Refining a nanobody against HypA

The starting design is a nanobody modelled against a helix and a neighbouring strand of HypA, a nickel metallochaperone for hydrogenase maturation from the Parcubacteria group.

Target sequence: MHDIHVANKVYKLVLEYAQKTGLKIVKKVEIDLGSITEHGANISAENLEFNLKMLGRDFFPDDVQINISKVTGSDWKLVSISGD

Starting nanobody: QVQLVESGGGSVQAGGSLRLSCAASGSGYIIIAMGWFRQAPGKEREGVAALRTFTGATYYADSVKGRFTVSLDNAKNTVYLQMNSLKPEDTALYYCAAQVLLRNGNDYRPGSEYWGQGTQVTVSA

The two are predicted to dock like this:
Amino acid sequence: MHDIHVANKVYKLVLEYAQKTGLKIVKKVEIDLGSITEHGANISAENLEFNLKMLGRDFFPDDVQINISKVTGSDWKLVSISGD
Amino acid sequence: QVQLVESGGGSVQAGGSLRLSCAASGSGYIIIAMGWFRQAPGKEREGVAALRTFTGATYYADSVKGRFTVSLDNAKNTVYLQMNSLKPEDTALYYCAAQVLLRNGNDYRPGSEYWGQGTQVTVSA
């Protein structure tokens, strides 16, 4: 079962930053993902990317780049957003 | 870098009111949150009140809830702390802090927290 809780937090932050910056289109999102365990399962980069694309299906362009780097530690960080 | 300038501190008697202001200046930044922290002599710094600039969501320490109000003037990039029904326990150095996004062209990255110099609030019995 996918853990969508982290994906919701990340997506809300991307929306907030896009609104505050005035970007018209978010073309790239960079995320550092540590080892996060919820209900006994680690969140994989692949599941996070899938959930973000589903949450933002009416927001992201079809060719959005969601780059997730696995890092040490137990938290996540939104590294950057960019676009036009 | 963003500079934060606090004002409005001073001395009052218990039961009185003060309004603190924190003005942010500079360019190349988007402010995403602002807040107030305080530190009394011999104590650790503690959060007092904060807000997120996009949603307007506010947060208060339990010890000030109902007495303090944080607000924002977006046009001036200024956050305020209205402090009513002041108590001697509120005596402290009050700091403004801001969380920002740094702009580089069309690329935006979270920055570190920025802090003001602090403004003294003293409440006499």

Every structure and effect here is a computed prediction, plausible but unconfirmed by experiment. Numbering runs sequentially along each chain, without an antibody scheme.

At the helix, binder I32 and L101 rest on target Y17, while binder I30, R52, T53 and F54 gather around target E16, Q19 and K20. Along the strand, N106 and Y108 of the binder's CDR3 loop pair backbone to backbone with target G83 and I81. Each round alters the current lead, initially this design, and only helpful rounds carry forward.

1. Q: What happens with F to R at position 54 and R to L at position 109? Binder F54 covers target E16, Q19 and K20; binder R109 forms a salt bridge with target E30 and touches S80.

A: The pair is predicted to be harmful, and no reliable pose emerges. Losing a nonpolar cover, a charge pair or both may be responsible.

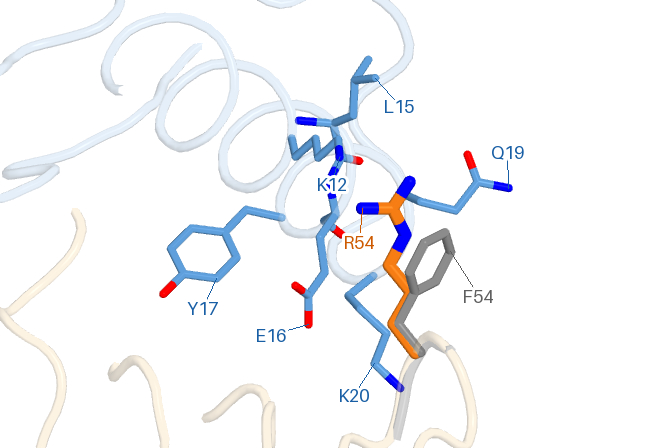
F to R at position 54, overlaid on the earlier pose near target E16, Q19 and K20, with the old side chain gray, the new orange and target residues blue. The close-ups each come from a single predicted structure, whose polar contacts are dashed; the text follows the consensus of the predictions, so the two can differ.

2. Q: What about F to N at position 54 and D to L at position 107? The ring lies on the target helix, and the aspartate against target S82.

A: The prediction is harmful, with the binder's placement uncertain. Small, polar asparagine may replace the ring poorly, though leucine could share the blame.

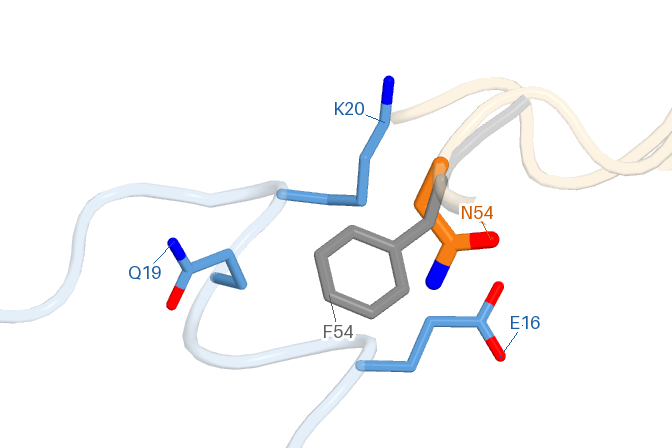
F to N at position 54, overlaid on the earlier pose beside target E16, Q19 and K20.

3. Q: How do I to D at position 30 and T to W at position 53 fare? Isoleucine leans on target K20, and threonine hydrogen-bonds to it.

A: They are predicted to be harmful, leaving no dependable pose. Lysine's hydrocarbon stem may prefer a nonpolar neighbour, and tryptophan may crowd it.

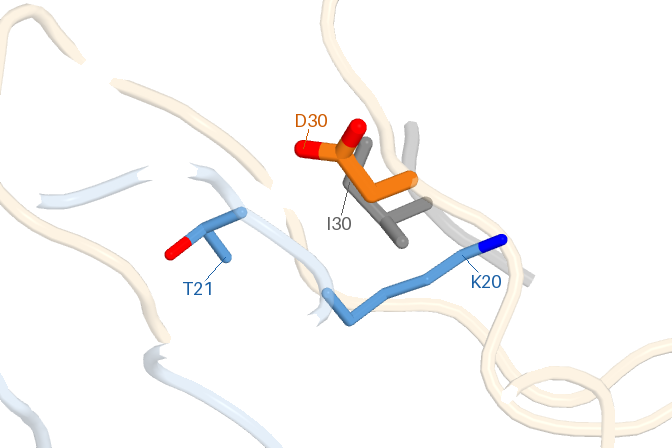
I to D at position 30, with target K20 and T21.

4. Q: What follows from F to L at position 54 and L to I at position 101? The first site meets target E16, Q19 and K20, the second target Y17.

A: These are predicted to be harmless, so the current lead stays. Binder L54 keeps the ring's partners, suggesting aromaticity is dispensable, and binder I101 adds target T21. Target Y17 trades binder I32 for P110.

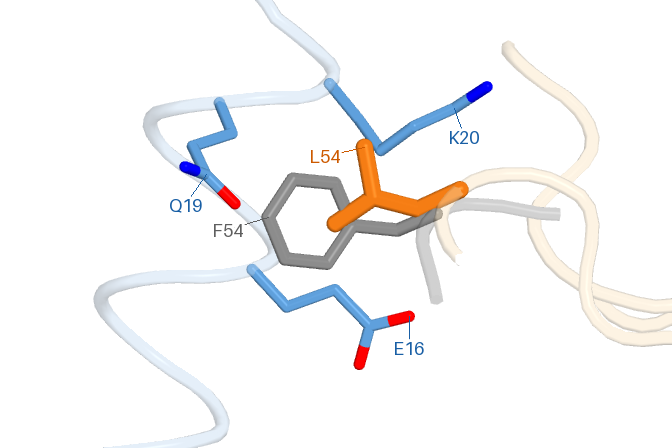
F to L at position 54, with target E16, Q19 and K20.

5. Q: And F to L at position 54 with D to F at position 107? The old residues touch the target's helix and S82, respectively.

A: This combination is predicted to be harmful and finds no settled placement. Since round 4 tolerates the leucine, suspicion falls on a bulky nonpolar ring beside the target's serine.

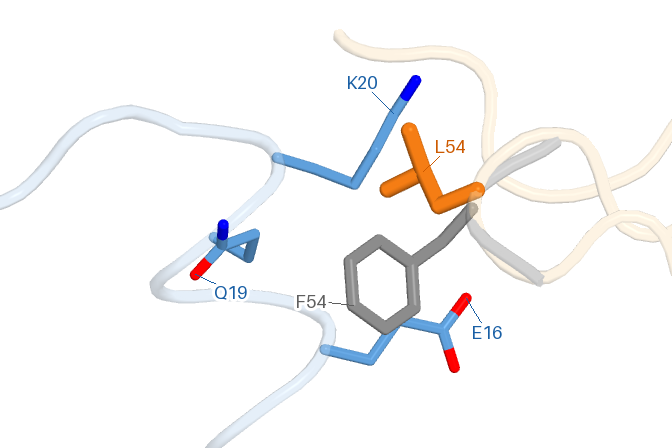
F to L at position 54, overlaid on the earlier pose by target E16, Q19 and K20.

6. Q: What of R to A at position 52, L to V at position 101 and N to I at position 106? In order, these form a salt bridge with target E16, touch Y17 and hydrogen-bond to G83.

A: The trio is predicted to be harmful. No pose is trustworthy, but alanine cannot keep a salt bridge, valine has less reach and isoleucine's side chain cannot hydrogen-bond; any could matter.

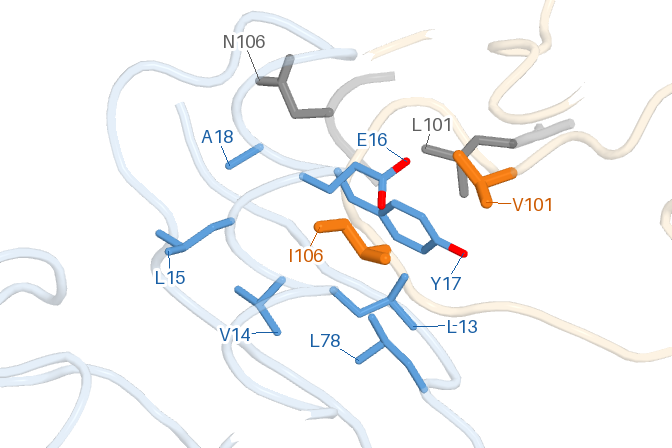
N to I at position 106 and L to V at position 101, overlaid on the earlier pose near target E16, Y17 and L78.

7. Q: How about R to K at position 52 and Y to M at position 108? Arginine pairs with target E16; tyrosine lies across target T21 and L23.

A: A harmful effect is predicted, without a clear pose. The charge survives, so arginine's shape or tyrosine's broad ring may be what is missed.

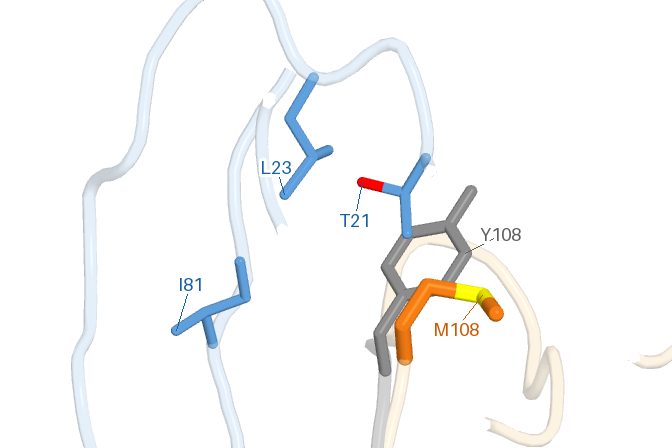
Y to M at position 108, with target T21, L23 and I81.

8. Q: What comes of I to V at position 31, I to D at position 32 and Y to E at position 108? The first grazes target K20, the second meets Y17, and the third covers T21 and L23.

A: Together they are predicted to be harmful, and the pose is unresolved. Burying carboxylates where nonpolar surfaces meet is probably costly.

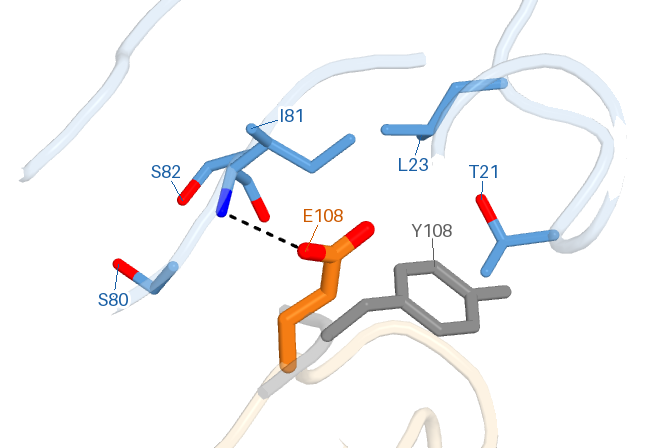
Y to E at position 108, with target T21, L23 and I81.

9. Q: What do I to V at position 30 and F to L at position 54 bring? Both old residues touch target K20, the ring also E16 and Q19.

A: They are predicted to be helpful, and this becomes the current lead. The partners stay the same, so contacts alone do not explain the gain.

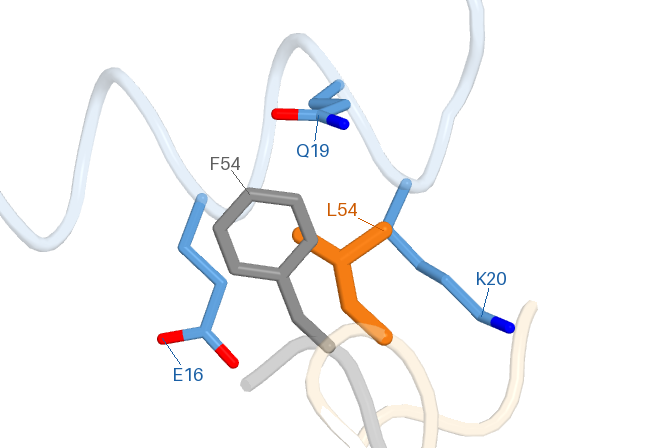
F to L at position 54, with target E16, Q19 and K20.

10. Q: What about L to A at position 101 and Y to F at position 108? Leucine sits on target Y17, tyrosine on T21 and L23.

A: The pair is predicted to be very harmful, with no credible placement. Alanine probably gives up packing, although the missing tyrosine hydroxyl may also count.

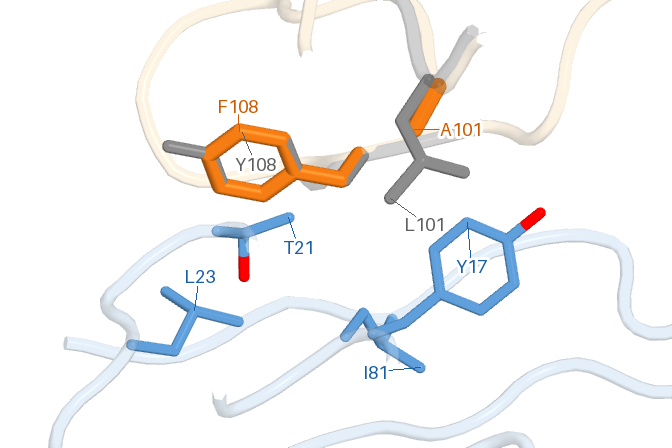
Y to F at position 108 and L to A at position 101, with target Y17, T21, L23 and I81.

11. Q: How do T to L at position 53 and P to L at position 110 fare? Threonine hydrogen-bonds to target K20; proline skims target Y17, L78 and V79.

A: The prediction is harmless, and neither is kept. Binder L110 meets target K77 and pairs backbones with V79, and binder D107 hydrogen-bonds to target S82. Target K20 loses its bond to position 53 and its packing with binder L54, so gains and losses may cancel.

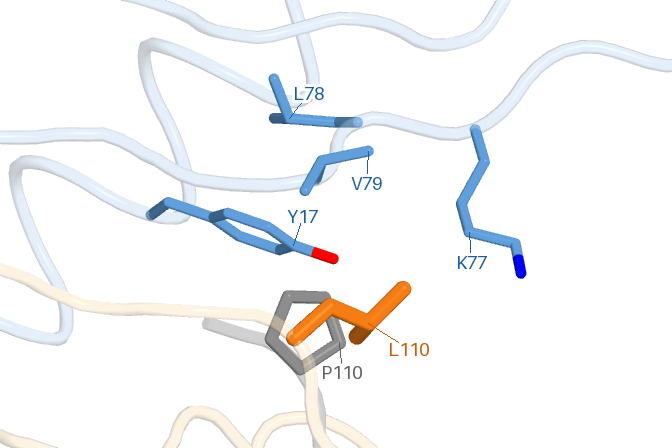
P to L at position 110, with target Y17, K77, L78 and V79.

12. Q: What follows from L to Y at position 101 and R to H at position 109? Leucine touches target Y17, arginine E30 and S80.

A: A very harmful result is predicted, and no pose is reliable. Tyrosine may be too large, while short, mostly neutral histidine is unlikely to preserve the salt bridge.

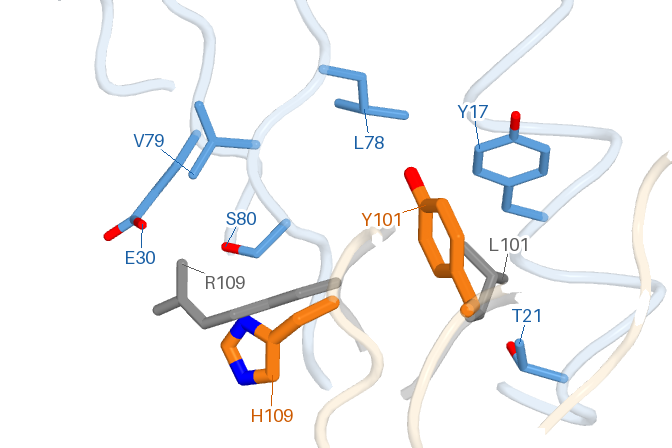
R to H at position 109 and L to Y at position 101, with target Y17, E30 and S80.

13. Q: And L to V at position 54 with L to T at position 101? The first leucine covers target E16, Q19 and K20, the second Y17.

A: These are predicted to be very harmful, leaving the placement uncertain. Both replacements are shorter and branch near the backbone, so they may fall short of the helix.

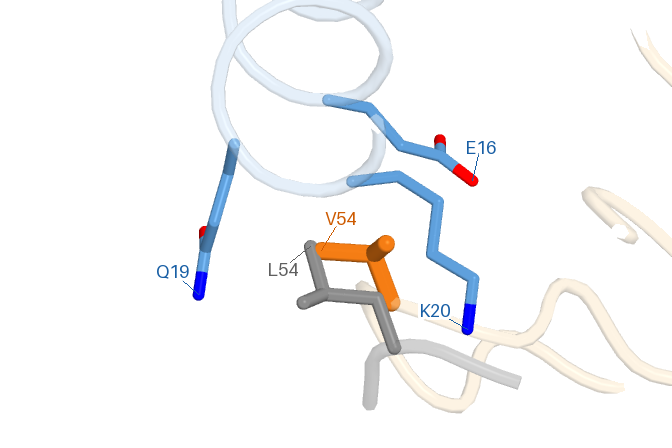
L to V at position 54, with target E16, Q19 and K20.

14. Q: What of T to A at position 53, Q to E at position 99 and D to H at position 107? Threonine hydrogen-bonds to target K20, glutamine has no regular partner, and aspartate touches target S82.

A: The set is predicted to be helpful and enters the current lead. Binder H107 hydrogen-bonds to target S82, while binder A53 and E99 only brush target K20 and Y17, respectively. The new bond may contribute, but no change is isolated.

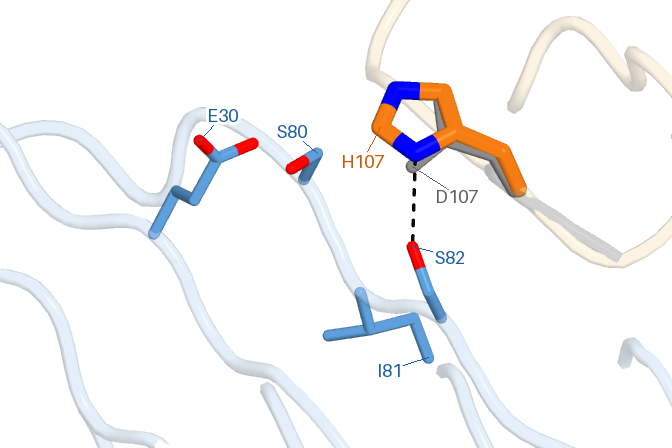
D to H at position 107, with target E30, S80, I81 and S82.

15. Q: What happens with I to V at position 31 and G to R at position 111? Isoleucine grazes target K20; glycine has no lasting contact.

A: The pair is predicted to be helpful and carries forward. Neither residue gains a partner, but binder P110 now settles on target Y17, perhaps through a shift in the loop.

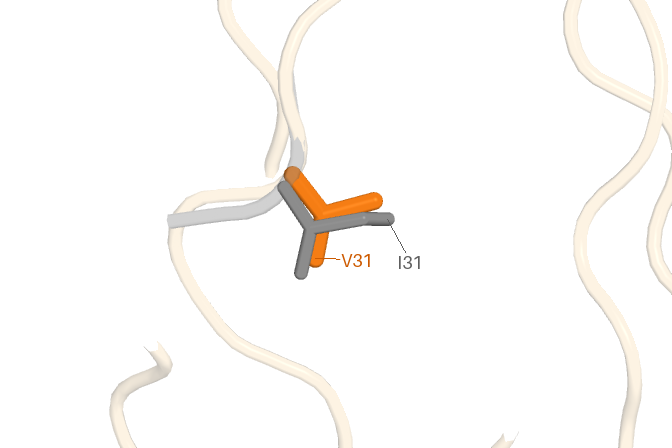
I to V at position 31, with no target residue near enough to draw.

16. Q: How about A to G at position 33, T to N at position 55 and E to G at position 113? None consistently touches the target.

A: They are predicted to be harmful. The replacements make no steady contact either, yet binder I32 loses packing on target K20, and binder E99 loses the hydrogen bond to target Y17 it has in the current lead. Added glycines may loosen the loops.

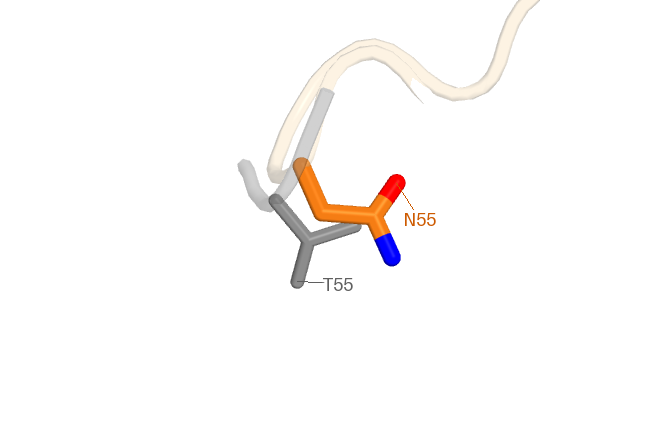
T to N at position 55, with no target residue near enough to draw.

17. Q: What comes of V to S at position 30 and L to F at position 54? Both old residues press on target K20, leucine also on E16 and Q19.

A: The prediction is very harmful. Binder S30 only skims target K20 and T21, although binder F54 keeps leucine's partners and binder L101 and H107 add target T21 and S80. Since the starting design accommodates the ring, lost nonpolar packing at position 30 is the likelier cause.

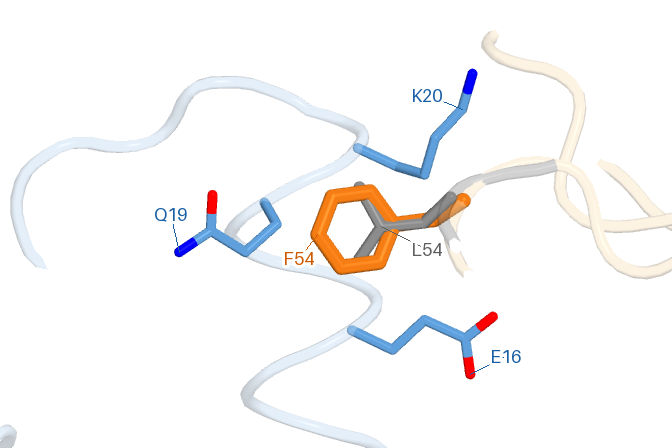
L to F at position 54, with target E16, Q19 and K20.

18. Q: What about N to S at position 106 and Y to V at position 108? Besides pairing backbones, asparagine touches target L23 and G83 and hydrogen-bonds again to G83, while tyrosine covers T21 and L23.

A: This is predicted to be very harmful. Backbone pairing survives, but serine loses asparagine's other contacts, and valine meets target T21 and I81 while leaving L23. Uncovering L23 may outweigh new contacts from binder L101 and R103 to target T21, and binder R109 to target S80.

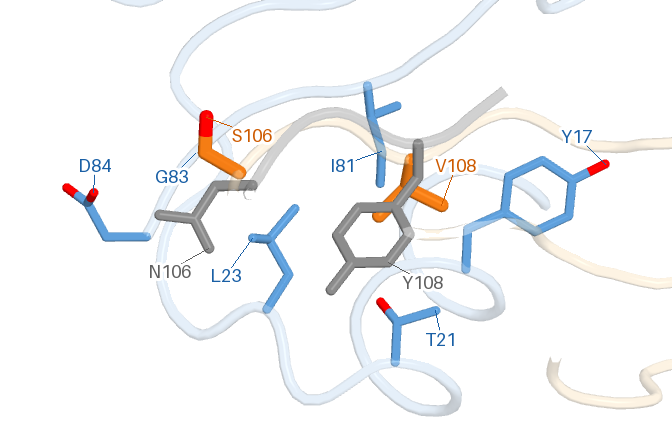
Y to V at position 108 and N to S at position 106, with target T21, L23, I81 and G83.

The best design comes from round 15 and is predicted to be far better than the start. It carries V30, V31, A53, L54, E99, H107 and R111.

Its sequence: QVQLVESGGGSVQAGGSLRLSCAASGSGYVVIAMGWFRQAPGKEREGVAALRALTGATYYADSVKGRFTVSLDNAKNTVYLQMNSLKPEDTALYYCAAEVLLRNGNHYRPRSEYWGQGTQVTVSA

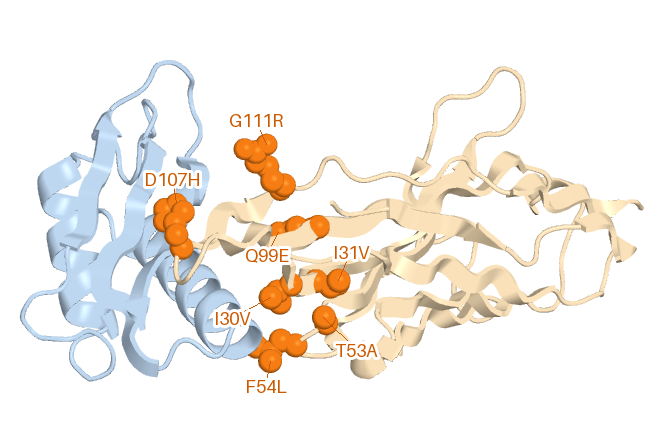
The whole final complex, with the target pale blue, the binder pale orange and side chains that differ from the start as orange spheres.

At HypA's helix, the predictions favor medium-sized nonpolar side chains: binder V30 and L54 around target K20, and binder I32, L101 and P110 around target Y17. Binder R52 pairs with target E16, and binder E99 hydrogen-bonds to target Y17.

Along the strand, they favor backbone pairing through binder N106 and Y108, whose side chains also cover target L23. They also favor a hydrogen-bonding residue at position 107 for target S82, and keeping arginine at 109.

Because the changes come in groups, single-position lessons remain inferences. Still, the predictions argue against polar residues at the nonpolar sites, shortening L54 or L101, replacing R52, N106 or Y108, greasy bulk at 107, and extra glycines in the binder's loops.